# Nanobody substitutions against a SpoVG family protein

How does a nanobody hold a patch that is both greasy and charged? This site, on a SpoVG family protein from Ignavibacteriota, mixes phenylalanine rings with basic and acidic side chains along its strands and loops. A binder has to cover the rings without stranding the polar groups beside them.

Target sequence: MTIERMFPINNENSKVKAFFDIKTQEGIIIKGFKIIEGANGLFASVPSTKAKDDKYYDDVVFPTKEMKDKLNEMALEAYNKNHSEK

Starting nanobody, 125 residues: QVQLQESGGGLVQAGGSLRLSCAASGHTSSIDAMGWFRQAPGKEREFVGAIILDLGVTSYADSVKDRFTISRDNAKNTVYLEMNNLKPEDTAVYYCAAIAESGGVLNLRTDMDYWGQGTQVTVSS

Numbering runs sequentially along each chain, without an antibody scheme. All structures and binding effects here came from computation, not from experiment.

At the start, the nanobody's I52, L106 and L108 lay against target F7, and its L55 and V57 against target F19. Binder D32 and D54 formed salt bridges with target R5, and D54 also reached target K31. In CDR3, G104 and L106 hydrogen-bonded backbone to backbone with the target strand carrying E4 and M6. A script chose the substitutions, applying each set to the best design so far, called the parent.

1. S59→G/L106→V was expected to be a much weaker binder, and no reliable complex emerged. Binder S59 had rested on target I9, while L106 covered target F7 and bonded to the M6 backbone. Both side chains shrank, so lost packing is plausible, though the blame cannot be divided.

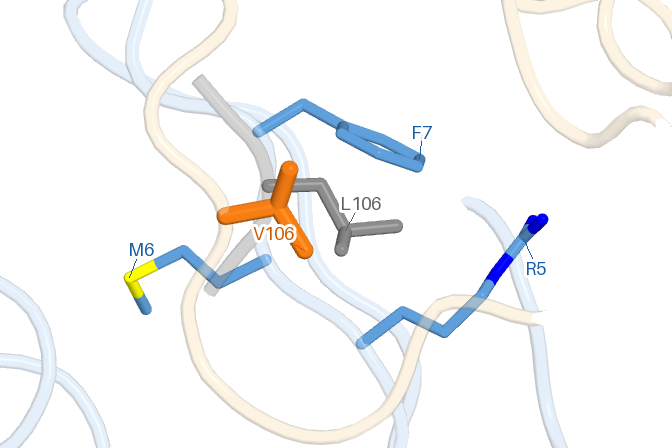
L106→V beside target R5, M6 and F7, with the old side chain gray, the new one orange and target residues blue. Each close-up shows one of several predicted models, with close polar atoms joined by dashes; some don't hold up in repeat predictions, and the text doesn't count them.

2. D54→E/S59→T/S102→N outperformed the starting design in silico and became the parent. The longer E54 kept both salt bridges to target R5 and K31. T59 traded packing on target I9 for a hydrogen bond to N11, while binder N102 made no lasting contact. Binder V105 and L106 also picked up target A78 and R5, respectively. No substitution was tested alone, so the credit is shared.

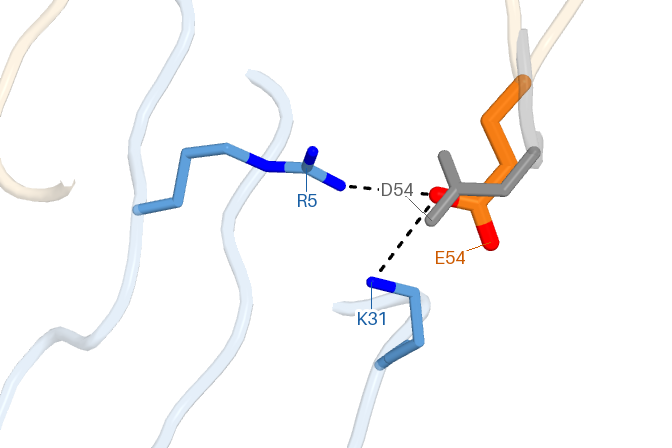
D54→E with target R5 and K31.

3. With A33→V/V105→I/R109→I, predicted affinity fell sharply, and the model could not place the nanobody with confidence. Binder V105 had nestled among target M6, P8, A78 and N82, where strand meets helix, whereas A33 and R109 only grazed target F7 and N10. Extra bulk at 105 or 33 may have crowded the interface.

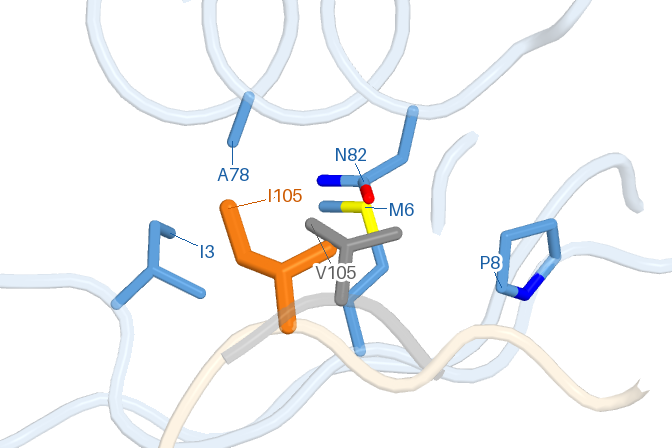
V105→I among target I3, M6, P8, A78 and N82.

4. G104→F was strongly disfavored by the calculation, leaving no dependable binding mode. The glycine had made backbone hydrogen bonds to target E4 and M6. Glycine permits close approach and unusual backbone angles, and a phenyl ring probably disrupted that pairing. Here the loss belonged to a single substitution.

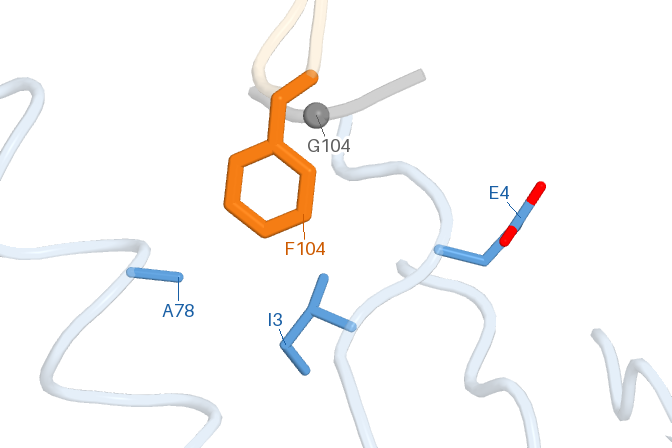
G104→F near target I3, E4 and A78.

5. D32→G/G104→R/T110→H was far less likely to bind, by the model, and its placement was uncertain. It removed the binder's D32 salt bridge to target R5 and altered T110, which had touched target K86. Arginine at 104 might seem a good partner for target E4, but losing the glycine may again have upset the backbone pairing.

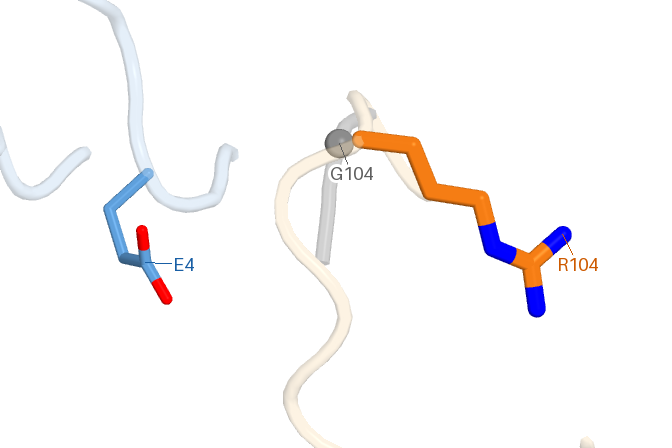
G104→R beside target E4.

6. L55→D/T59→A/G104→E underperformed badly in silico, with no trustworthy structure to inspect. A charge replaced the leucine against target F19, alanine removed the hydroxyl that could bond to target N11, and binder position 104 acquired an acid near target E4. Any of these could have been costly.

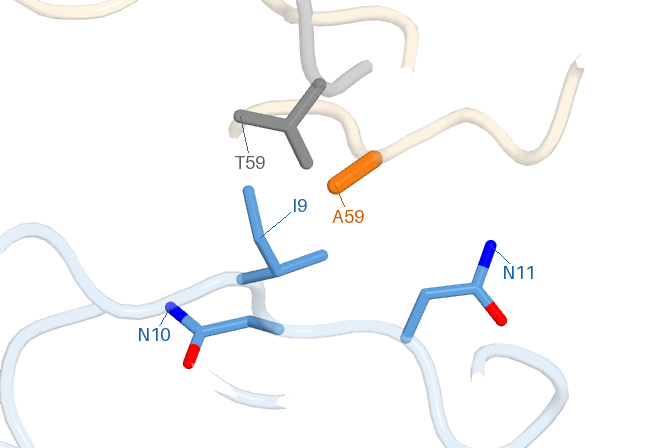
T59→A with target I9, N10 and N11.

7. E101→K raised predicted affinity, and this mutant became the parent. Neither residue at this CDR3 position held a steady contact with the target, so the contacts do not explain the gain. Reversing the charge may have altered long-range electrostatics or the loop's preferred shape.

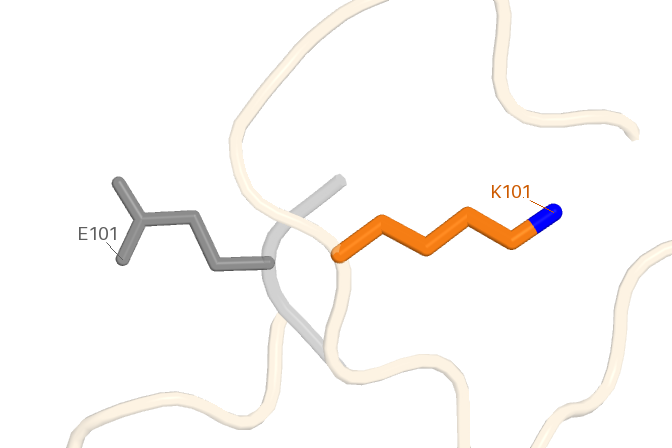
E101→K, with no target residue close enough to draw.

8. L106→I/L108→Y/R109→T was expected to be a far weaker binder. I106 preserved the leucine's contacts with target R5, M6 and F7. Y108, however, left target F7 to lie against P8 and hydrogen-bond to its backbone, and T109 lost the arginine's faint touch on target N10. In CDR2, T59 gave up target N11 for I9 and the N10 backbone, and Y60 also bonded to N10. The new bonds did not rescue the mutant, perhaps because F7 had lost some cover.

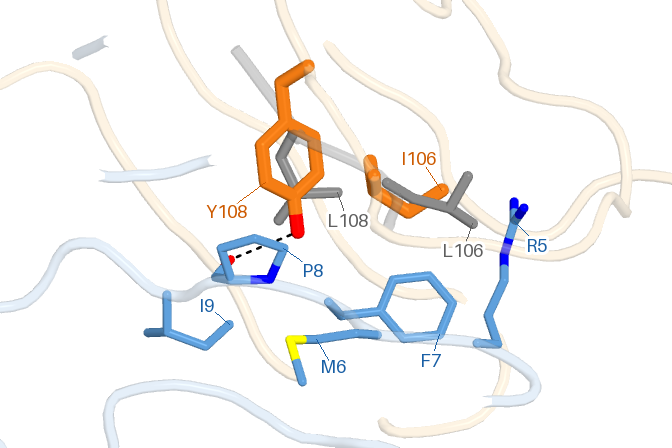
L106→I and L108→Y along target R5, M6, F7, P8 and I9.

9. The calculation heavily disfavored T59→I/L106→R/R109→K and settled on no convincing complex. Isoleucine could not supply T59's hydrogen bond to target N11. Arginine at 106 put a positive charge where leucine had lain against target F7 and the positive R5, a likely mismatch. R109→K was chemically milder, but its effect could not be separated.

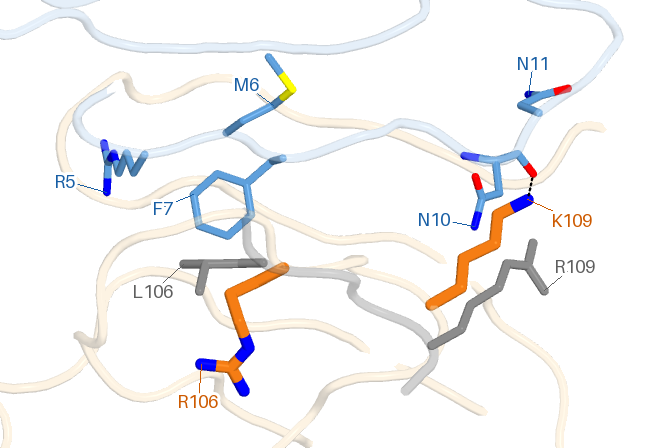
L106→R and R109→K with target R5, M6, F7, N10 and N11.

10. D32→S/L106→I was more likely to bind, by the model, and was carried forward as the parent. S32 stayed against target F7 but gave up the salt bridge to R5, which gained a hydrogen bond from binder N102. I106 kept the leucine's packing and backbone bond. With binder E54 already pairing with R5, a second acid may have been dispensable. The result also made I106 an unlikely sole cause of mutant 8's loss.

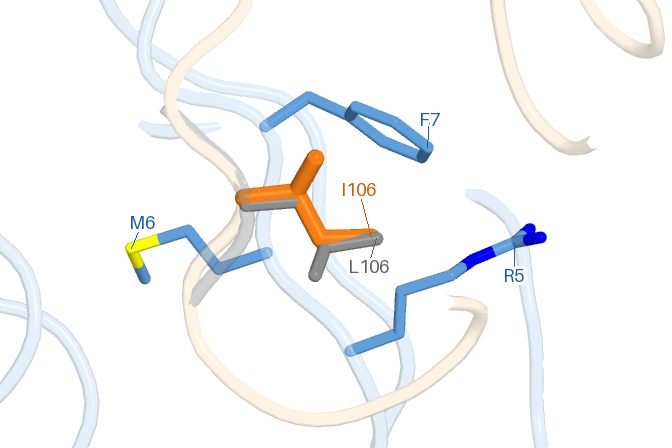
L106→I against target R5, M6 and F7.

11. For I52→L/E54→D/G103→K, predicted affinity fell. L52 still met target F7, D54 kept both salt bridges, and K103 lay against target E4. Elsewhere, binder D62 gained hydrogen bonds to target N11 and N13, but three CDR2 contacts vanished: L55 with target F19, V57 with I9, and the T58 backbone with N11. That loosening may have outweighed the gains.

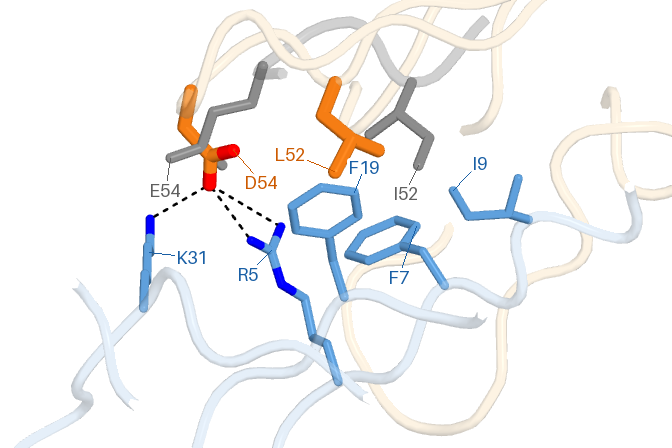
E54→D and I52→L with target R5, F7, I9, F19 and K31.

12. N102→W/V105→L/L108→Y left the nanobody much less likely to bind, by the model, and without a well-defined position. All three side chains grew. The parent had used N102 to bond to target R5, V105 to fit against M6, P8 and N82, and L108 to cover F7. CDR3 may have lacked room for the added bulk.

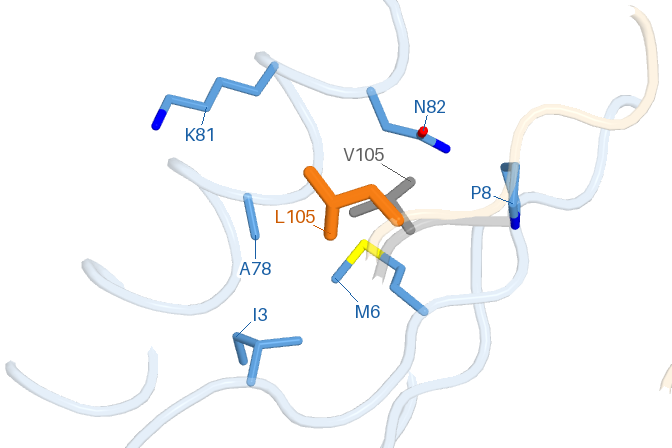
V105→L among target I3, M6, P8, A78, K81 and N82.

13. S32→Q/I52→P underperformed the parent in silico. Q32 left target F7 and hydrogen-bonded to R5, while binder N102 lost its own bond to that arginine. P52 still touched target F7, now joined by binder L55. One R5 bond had merely replaced another, and proline may have strained CDR2.

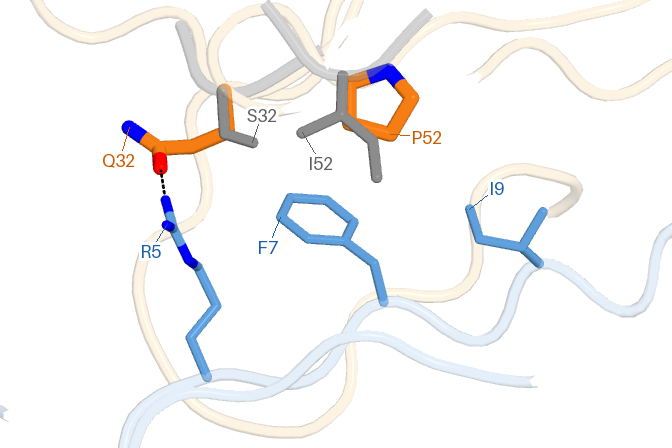
I52→P and S32→Q with target R5, F7 and I9.

14. S32→I was expected to be a weaker binder. Isoleucine lay against target F7 just as serine had, so the contacts offer no clear explanation. A larger, greasy side chain may suit this spot poorly because the charged target R5 is also close.

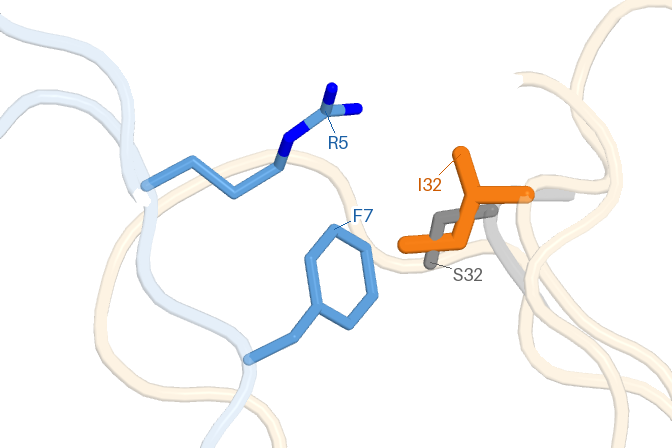
S32→I beside target R5 and F7.

15. Predicted affinity dropped steeply with N102→W/G103→Q. Tryptophan only brushed target E4 and R5, forfeiting the asparagine's hydrogen bond to R5. Q103 gained a bond to target E4, where glycine had made little contact. The lost R5 bond, or added bulk just before binder G104, could account for the drop.

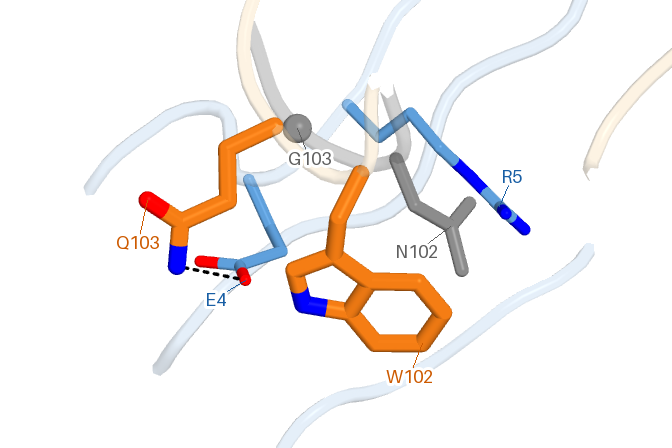
N102→W and G103→Q with target E4 and R5.

16. S32→E was disfavored by the calculation. Glutamate formed a salt bridge with target R5, but its contact with F7 disappeared, as did binder N102's bond to R5. As with glutamine in mutant 13, a long side chain at 32 seemed to compete with N102. An added salt bridge need not be a net gain.

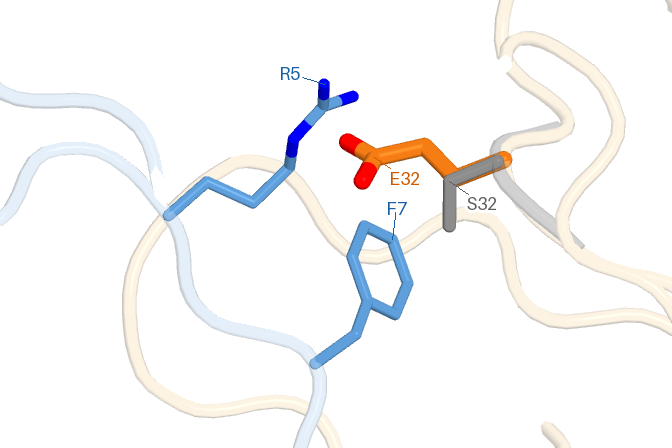
S32→E with target R5 and F7.

17. S32→I/E54→L underperformed in silico, and the nanobody docked differently. I32 touched target F7 and F19, while L54 lay against target K31 and G32 with both salt bridges gone. Losing the acid may have allowed the shift, but S32→I was already unfavorable alone, so the cost of E54→L remained uncertain.

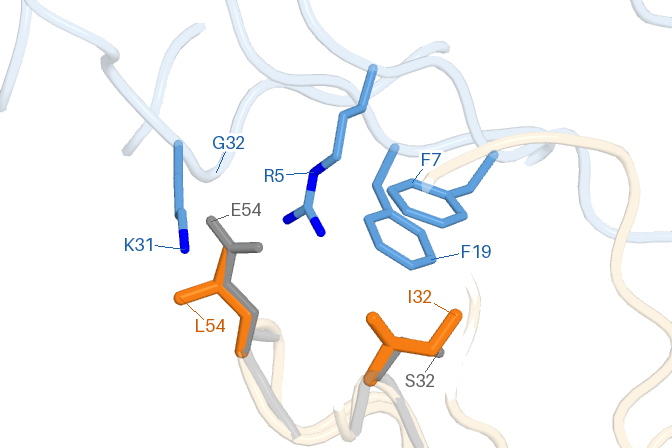
E54→L and S32→I with target R5, F7, F19, K31 and G32, the old binder laid onto the new pose.

18. G104→Q/L108→R was expected to be a much weaker binder, and no credible complex was found. It replaced the glycine that paired with target E4 and M6 and put a charge in place of a leucine covering target F7. Every mutant that replaced G104 had fared similarly, whatever the new side chain's chemistry.

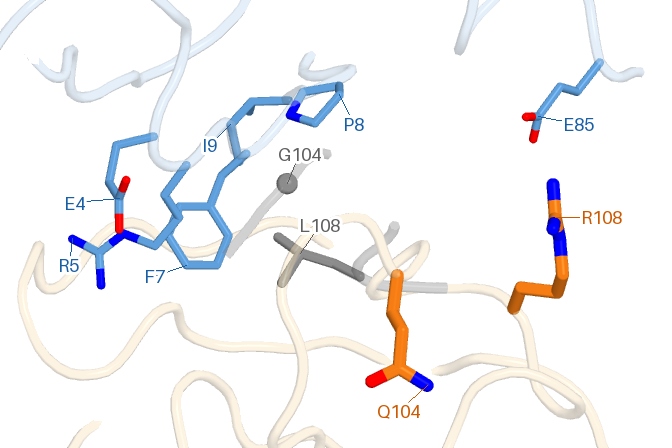
G104→Q and L108→R with target E4, R5, F7, P8, I9 and E85, the variant laid onto the earlier design's pose.

The best design overall was mutant 10, carrying D32→S/D54→E/S59→T/E101→K/S102→N/L106→I. It was expected to be a much stronger binder than the start, and its interface was predicted with confidence.

Final sequence: QVQLQESGGGLVQAGGSLRLSCAASGHTSSISAMGWFRQAPGKEREFVGAIILELGVTTYADSVKDRFTISRDNAKNTVYLEMNNLKPEDTAVYYCAAIAKNGGVINLRTDMDYWGQGTQVTVSS

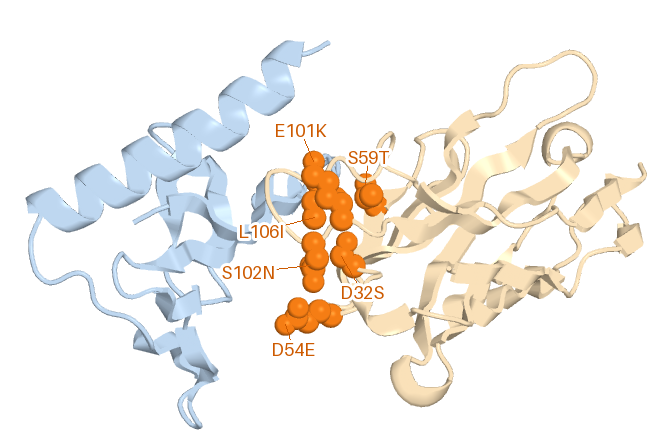
The final complex, with the target pale blue, the binder pale orange and side chains that differ from the start as orange spheres.

What does this target want from a binder? The predictions favored a CDR3 lying close along the target's E4–M6 strand, with glycine at 104, a compact valine at 105 and isoleucine or leucine at 106. They also favored aliphatic cover for the rings: binder I52, I106 and L108 on target F7, and L55 and V57 on target F19.

Around that core, the favored design had an acid at 54 for target R5 and K31, an asparagine at 102 for R5, and a small serine at 32. Binder T59 and the T58 backbone bonded to target N11, and framework K65 paired with target E12, although binder D62 remained near that like charge. Lysine was preferred to glutamate at 101, without any direct contact.

The calculations argued most directly against replacing G104 or putting isoleucine or glutamate at 32. Extra bulk at 102, 103, 105 or 108, and charges at 55, 106 or 108, appeared only in unfavorable combinations, so those warnings are less certain.